The target is a proteic killer suppression protein from Bradyrhizobium, or possibly one domain of it.

Target sequence: MIRNFKGKFAEPILQGRRVPKGFPANLAKVARRKLIMVDAATFLEALNSPPGNRLEALRGDLAGKHSIRINDQWRVVFRWTDAGPEDVEMIDYH

The binder is a nanobody, numbered sequentially along its chain rather than by an antibody scheme.

Starting sequence: QVKLQESGGGLVQPGESLTLSCAVSVRISDLLFVGWYRQAPGKQREMVASIYSRGDIDYLDSVKGRFTVSRDNTKNTVKLQMNSLKPEDTAIYYCNAMLIRGREFYEYWGQGTQVTVSS

Co-folded model of the target and the binder:
């Protein structure tokens, strides 16, 4: 279960609310399904599937976080903890 | 293994209605989500309608008000009622579902059913 959100996109999209300005509206439904998977996961490795998630440990300024892909450009980024995912946000990652 | 089987596709005139059905081999209440995608020739596959485990429903904006997705937990079927069909609704329609089992997510797709709306 997601413990908290970062940025302005992830929480409204997970809740099915109006898409915030700055996020591609045509990706909102795909993004919502990805967020539902992050919320439902009880283990980090569950997010290795389906393979299109391309679960990845991030580096550099995002070290300690992971991502799964919404498409080739946008990702769901989060910190995995034993209590659930934290700082869940969507980032333009190109 | 979960199996999804679509039925109800066909050729119709603009303005007519069709009902698609998806038979699901597991209890629909065990699915994280279930719904419908479509793919027109030369286009990417797109979500049309999804029912989430909590009962929330999403629709593609262009079908809102014309299409209705529903589930029948007794018959283990998911239906897509398509009203006021337009030529741009012509596509192969796929049933899609997601299940969490053990430590993995499993995504399932049906074989697809063709919907053709004559121009």
């Amino acid at each position: 279960m997601i413990r908290n959100f970062k940025g302005k996109f992830a929480e409204p999209i997970l809740q099915g609310r109006r898409v915030p300005k700055g996020f591609p509206a045509n990706l909102a439904k795909v993004a919502r399904r990805k967020l539902i998977m992050v919320d439902a996961a009880t283990f980090l490795e569950a997010l290795n599937s389906p393979p299109g998630n391309r679960l990845e440990a991030l580096r550099g300024d995002l070290a300690g976080k992971h991502s799964i892909r919404i498409n080739d450009q946008w990702r769901v980024v989060f910190r995995w903890t034993d209590a659930g995912p934290e700082d869940v946000e969507m980032i333009d990652y190109h | 293994q979960v199996k999804l089987q679509e039925s109800g596709g066909g050729l119709v005139q603009p303005g007519e209605s069709l009902t698609l059905s998806c038979a699901v081999s597991v209890r629909i209440s065990d699915l994280l989500f279930v719904g419908w995608y479509r793919q027109a020739p030369g286009k990417q596959r797109e979500m049309v309608a999804s029912i989430y485990s909590r009962g929330d429903i999403d629709y593609l904006d262009s079908v809102k008000g014309r299409f209705t997705v529903s589930r029948d937990n007794t018959k283990n079927t998911v239906k897509l009622q398509m009203n006021s069909l337009k030529p741009e609704d012509t596509a192969i329609y796929y049933c899609n579902a997601m299940l969490i089992r053990g430590r993995e997510f499993y995504e399932y797709w049906g074989q697809g059913t063709q919907v053709t709306v004559s121009s």

The site on the target is largely helical, running from Lys29 through Arg33 and Met37 to Ala40, then on through a loop and a short helix to Ser49 and Pro50. Every structure and outcome here is computed, and none has been confirmed by experiment. Each round is compared with the parent sequence, the best design up to that point.

## Round 1: F105I

Q: What happens when F105I trades a CDR3 ring for a branched aliphatic side chain?

A: Predicted binding is weaker, and the parent sequence stays. The binder's Phe105 lies against the target's Met37, Ala40, Ala41, Ala46 and Leu47, while its backbone hydrogen-bonds to Ser49. Isoleucine keeps that bond but reaches only Met37 and Ala46, and the binder's Leu32 loses Ile36 and Met37. Reduced nonpolar coverage may contribute.

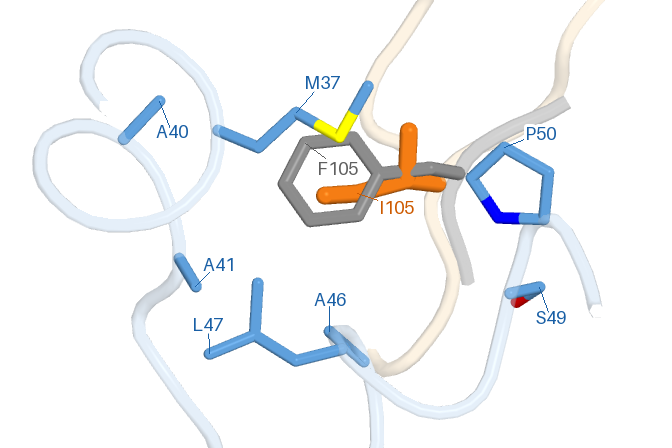
F105I beside the target's Met37, Ala46 and Leu47, with the old side chain gray, the new one orange and target residues blue. These views use one predicted model apiece and draw its polar contacts as dashes; the text follows the consensus of the predictions, so the two can differ.

## Round 2: M98F

Q: How does M98F, which adds a ring to CDR3, fare?

A: Predicted binding is about the same, so the replacement is not kept. Either side chain rests against the target's Met37 and Pro50, suggesting that both supply suitable nonpolar surface. Other contacts shuffle: the binder's Asp61 gains a salt bridge to Lys29, for instance, while its Asp58 loses one to Arg32.

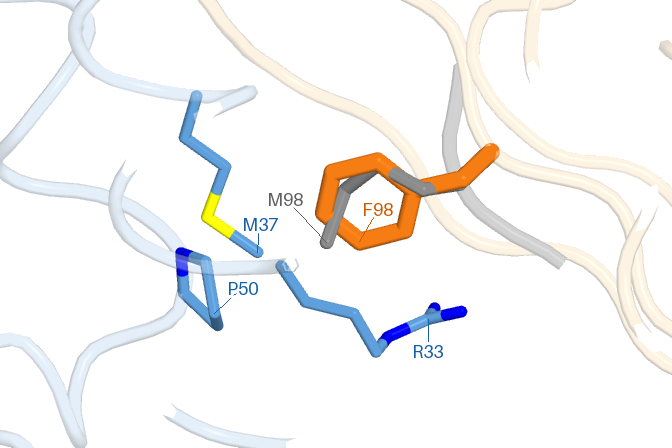
M98F with the target's Arg33, Met37 and Pro50.

## Round 3: F33W

Q: What follows when F33W enlarges a ring in CDR1?

A: The result is a large predicted gain, and this becomes the parent sequence. The binder's Phe33 meets only the target's Arg33, whereas tryptophan also reaches Ile36 and Met37. The broader indole probably covers hydrophobic helix surface that the smaller ring cannot reach.

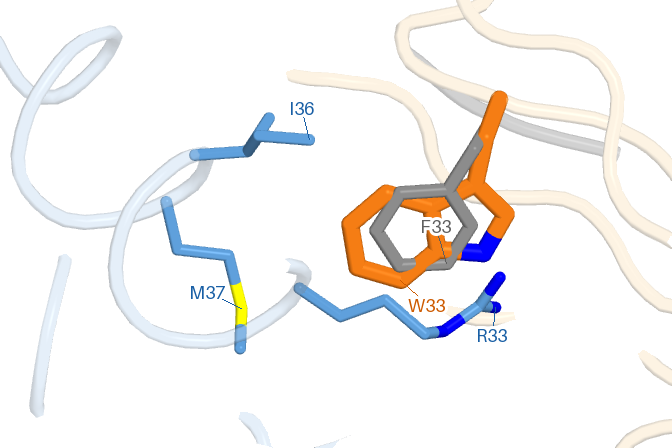
F33W with the target's Arg33, Ile36 and Met37.

## Round 4: F105Q

Q: What does a polar amide do in CDR3, as F105Q?

A: Predicted binding is much weaker, and the replacement is dropped. Glutamine hydrogen-bonds to the target's backbone at Ala46 and Ser49 but gives up Met37, Ala40, Ala41 and Leu47. The binder's Ile100 picks up Ala40, while its Trp33 loses Ile36 and its Tyr52 loses Arg32. The new bonds apparently fail to repay these losses.

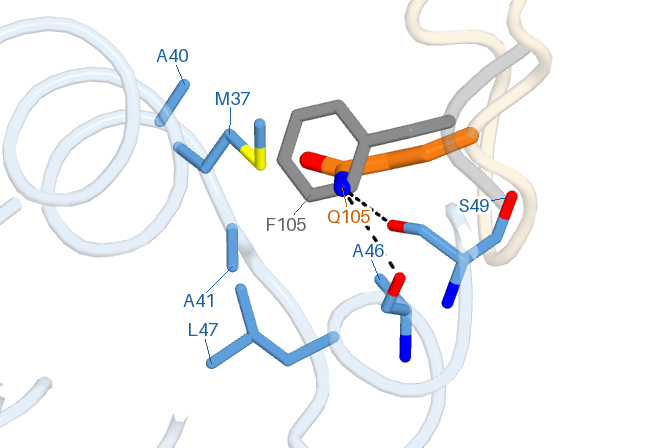
F105Q with the target's Met37, Ala46 and Ser49.

## Round 5: Y52F/F105Y

Q: Y52F/F105Y removes a hydroxyl from CDR2 and adds one to CDR3; what is the net effect?

A: It is a predicted loss, so neither is kept. The binder's Phe52 retains the target's Arg32 and Ile36 but loses Arg33. Its Tyr105 hydrogen-bonds to the backbone of Met37 and Ala41, yet no longer rests against Ala40, Ala41 or Leu47. Either replacement, or both, could be responsible.

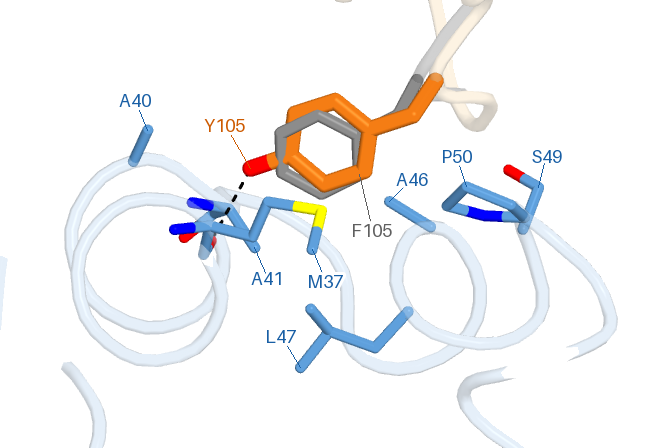
F105Y with the target's Met37, Ala41, Ala46 and Ser49.

## Round 6: F105E

Q: How does the interface respond to a negative charge from F105E?

A: A large predicted loss leaves the parent sequence in place. Glutamate keeps only the target's Ser49, through side-chain contact and the backbone hydrogen bond. A carboxylate is costly to strip of water, and this nonpolar patch probably offers little in return.

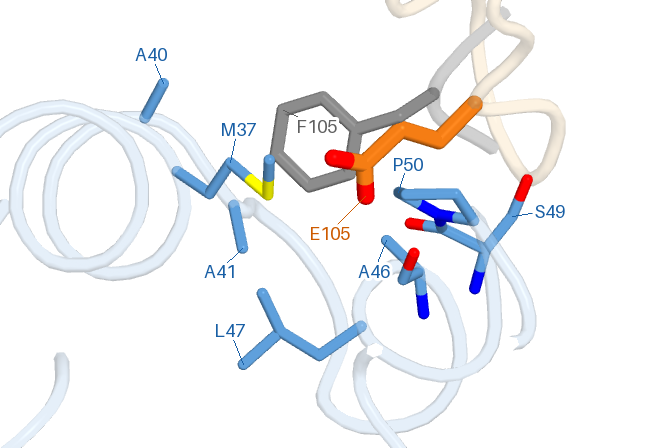
F105E with the target's Met37, Ala46 and Ser49.

## Round 7: F105W

Q: What about a larger ring at the same position, F105W?

A: Predicted binding is weaker, and phenylalanine stays. Tryptophan retains the target's Met37, Ala40, Ala41 and Ala46 but misses Leu47. Elsewhere the binder's Trp33 loses Ile36, its Tyr52 loses Arg32, and its Arg103 loses a salt bridge to Glu45. The extra bulk may nudge the whole binder out of position.

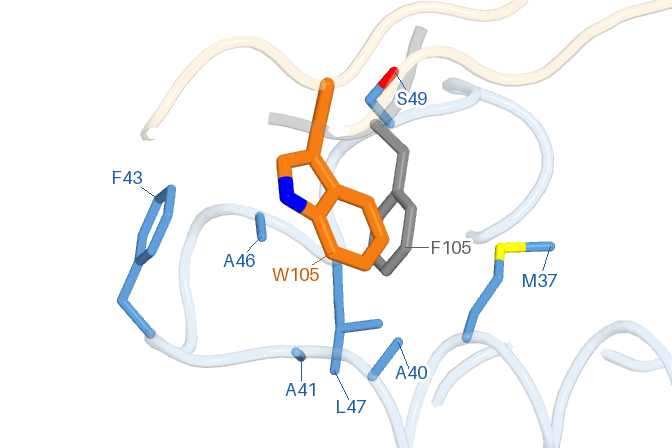
F105W with the target's Met37, Ala40, Ala41, Ala46 and Leu47.

## Round 8: F105T

Q: Where does the small, hydroxyl-bearing side chain of F105T leave the design?

A: Predicted binding is essentially unchanged, and the parent sequence stands. Threonine gives up the ring's nonpolar contacts, instead touching the target's Ser49 and hydrogen-bonding to the backbone of Ala46. The binder's Met98 gains Met37, which might compensate, though its Tyr52 loses Arg32. The contacts do not really explain the tie, so nonpolar coverage cannot be the whole story here.

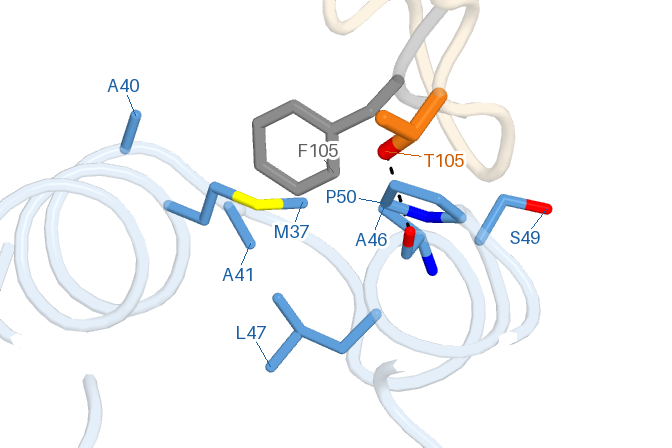
F105T with the target's Met37, Ala46 and Ser49.

## Round 9: N96G

Q: What comes of removing a side chain at the base of CDR3 with N96G?

A: Predicted binding is far weaker, and the replacement is discarded. The binder's Asn96 hydrogen-bonds to the target's Arg33 in the starting design, which a glycine has no side chain to do. Glycine might also loosen the loop. The variant cannot be placed reliably on the target, so both explanations are tentative.

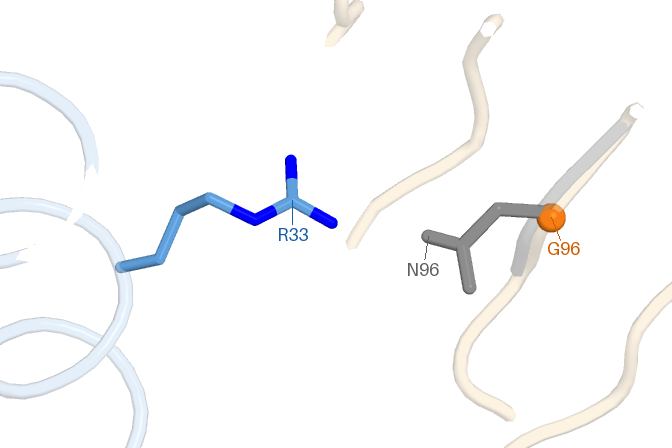
N96G laid onto the earlier design's pose, beside the target's Arg33.

## Round 10: F105N

Q: How does the short amide of F105N compare with the parent's ring?

A: It brings a predicted loss and is not kept. Like glutamine, asparagine hydrogen-bonds to the target's backbone at Ala46 and Ser49, and the binder's Ile100 gains Ala40. The ring's nonpolar contacts disappear, but they do with threonine too, so the contacts explain the loss only in part.

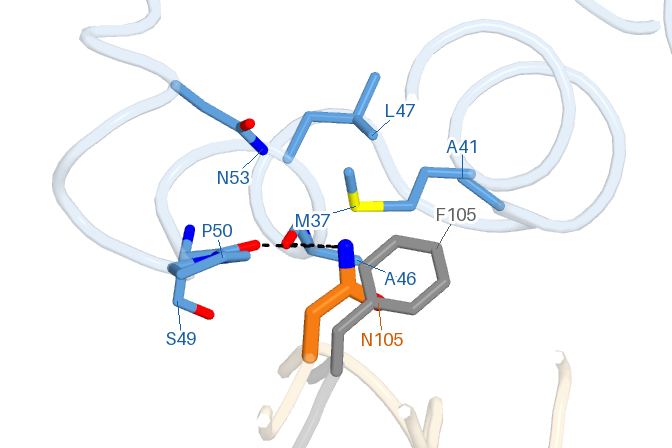
F105N with the target's Ala46, Leu47 and Ser49.

## Round 11: R103I

Q: What is the effect of R103I, which takes a positive charge out of CDR3?

A: Predicted binding weakens, so arginine stays. The binder's Arg103 lies against the target's Phe43 and forms a salt bridge with Glu45. Isoleucine preserves only the Phe43 contact, which suggests that the charge pair is worth having.

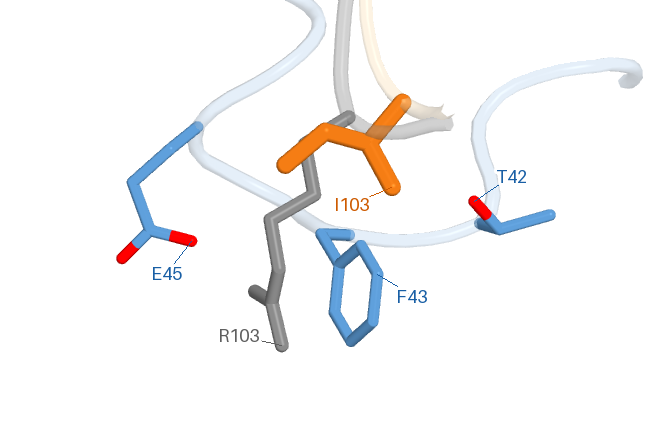
R103I with the target's Phe43 and Glu45.

## Round 12: S53N/D56G

Q: What happens when S53N/D56G alters two positions in CDR2?

A: Predicted binding is stronger, and both pass into the parent sequence. Binder position 53 has no consistent target contact before or after. Gly56 only grazes the target's Arg32, where aspartate formed a salt bridge. However, the binder's Arg54 now lies against Leu14 and Ile36. Glycine permits unusual backbone angles, and asparagine suits turns, so the loop may settle differently, but neither can be credited alone.

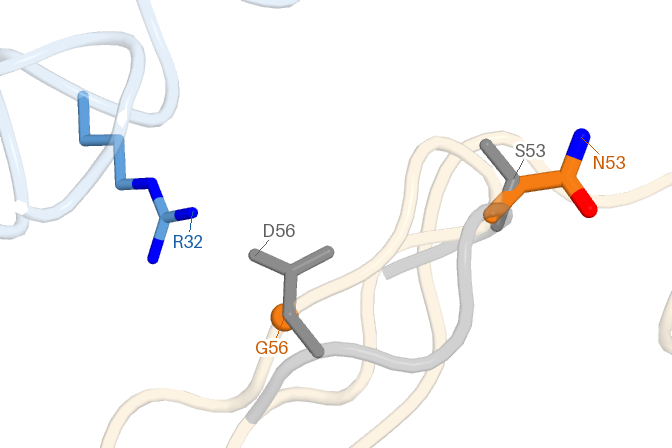
S53N/D56G with the target's Arg32.

## Round 13: F105N

Q: What does F105N do in this updated parent sequence?

A: The predicted loss is large, and phenylalanine remains. Asparagine again trades nonpolar contacts for hydrogen bonds to the target's Ala46 and Ser49, and the binder's Arg103 adds a backbone bond to Ala46. This time the binder's Arg54 also loses Leu14 and Ile36, which may explain the steeper drop.

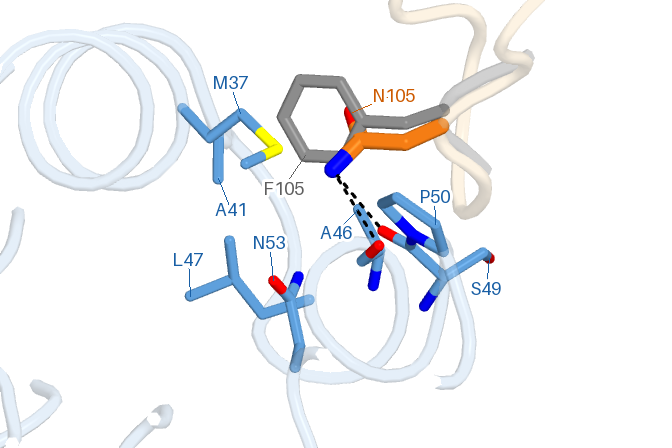
F105N in the updated parent sequence, with the target's Ala46, Leu47 and Ser49.

## Round 14: Y52Q

Q: How does Y52Q, a flexible amide for a CDR2 ring, turn out?

A: Predicted binding is much weaker, and the replacement is rejected. The binder's Tyr52 spans the target's Arg32, Arg33 and Ile36, while glutamine keeps only Ile36. The binder's Arg54 loses Ile36 as well. A flat ring probably suits the long arginine side chains better and may support the surrounding loop.

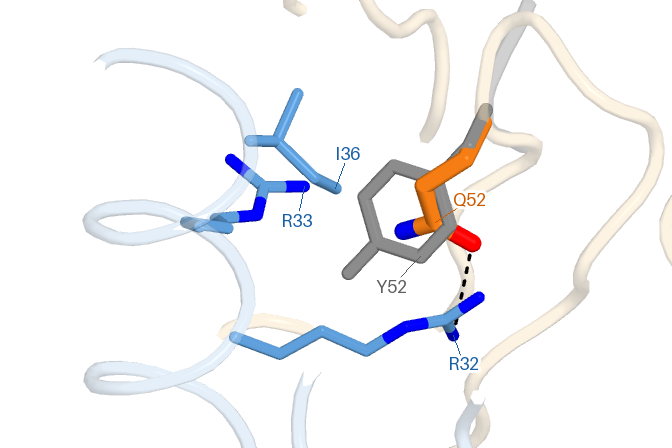
Y52Q with the target's Arg32, Arg33 and Ile36.

## Round 15: W33F/I57V

Q: What results when W33F/I57V shrinks one side chain in CDR1 and another in CDR2?

A: A large predicted loss follows, so neither is kept. The binder's Phe33 holds the target's Arg33 but loses Ile36 and Met37, and its Tyr52 loses Arg33. Binder position 57 only brushes Arg32 either way. Round 3 points to the smaller ring as the likely cause, although a contribution from valine is not excluded.

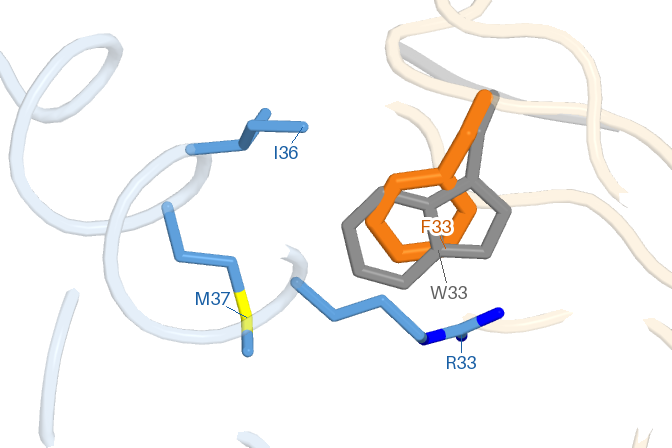
W33F with the target's Arg33, Ile36 and Met37.

## Round 16: E107Y

Q: What does E107Y do by swapping an acid for a ring late in CDR3?

A: Predicted binding is far weaker, and the parent sequence is retained. Tyrosine settles against the target's Pro50, which glutamate hardly reaches in the parent sequence. But the binder's Met98 loses Pro50, and its Arg54 loses Leu14 and Ile36. The new contact seems to come at the expense of existing ones.

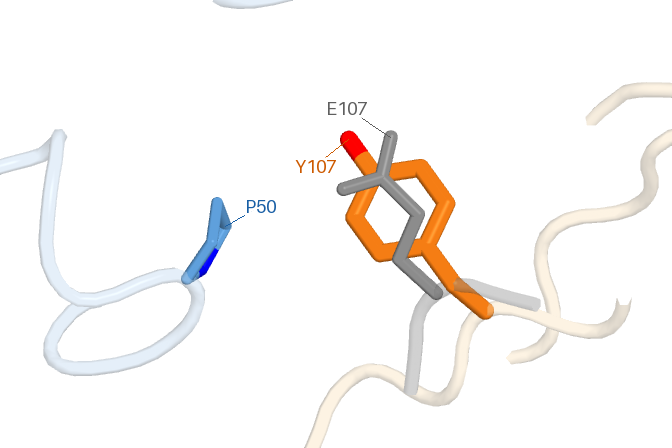
E107Y with the target's Pro50.

## The resulting design

The best design is that of round 12, carrying F33W/S53N/D56G. Its predicted binding is much stronger than that of the starting sequence, and its interface is modelled with confidence.

Final sequence: QVKLQESGGGLVQPGESLTLSCAVSVRISDLLWVGWYRQAPGKQREMVASIYNRGGIDYLDSVKGRFTVSRDNTKNTVKLQMNSLKPEDTAIYYCNAMLIRGREFYEYWGQGTQVTVSS

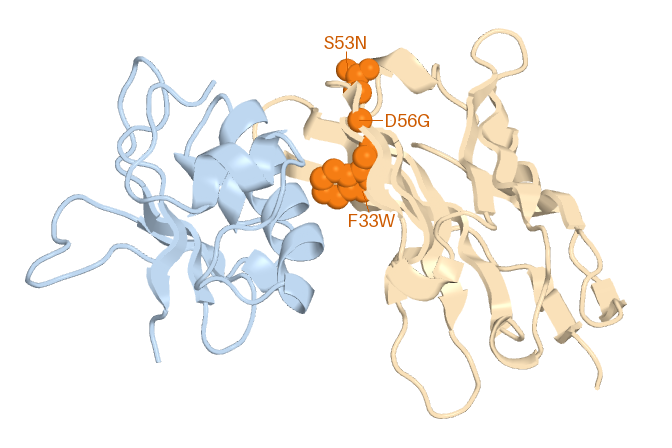
The whole final complex, with the target pale blue, the binder pale orange and side chains that differ from the start as orange spheres.

## What this target wants

The predictions favor broad aromatic cover of the target's helix from Arg32 to Met37, supplied by tryptophan at binder position 33 and tyrosine at 52. In CDR2 they favor Asn53 and Gly56 together, with the binder's Arg54 reaching Leu14 and Ile36 and forming a salt bridge with Asp39.

At binder position 105 they favor phenylalanine against the target's Met37, Ala40, Ala41, Ala46 and Leu47, with only threonine matching it among the replacements tried. The binder's Arg103 serves both Phe43 and Glu45, and position 98 accepts methionine or phenylalanine beside Pro50. The binder's Asp58 and Asp61 pair with Arg32 and Lys29, though neither is varied here.

The predictions disfavor an amide, an acid, isoleucine or tryptophan at binder position 105, along with glutamine at 52, glycine at 96, isoleucine at 103 and tyrosine at 107.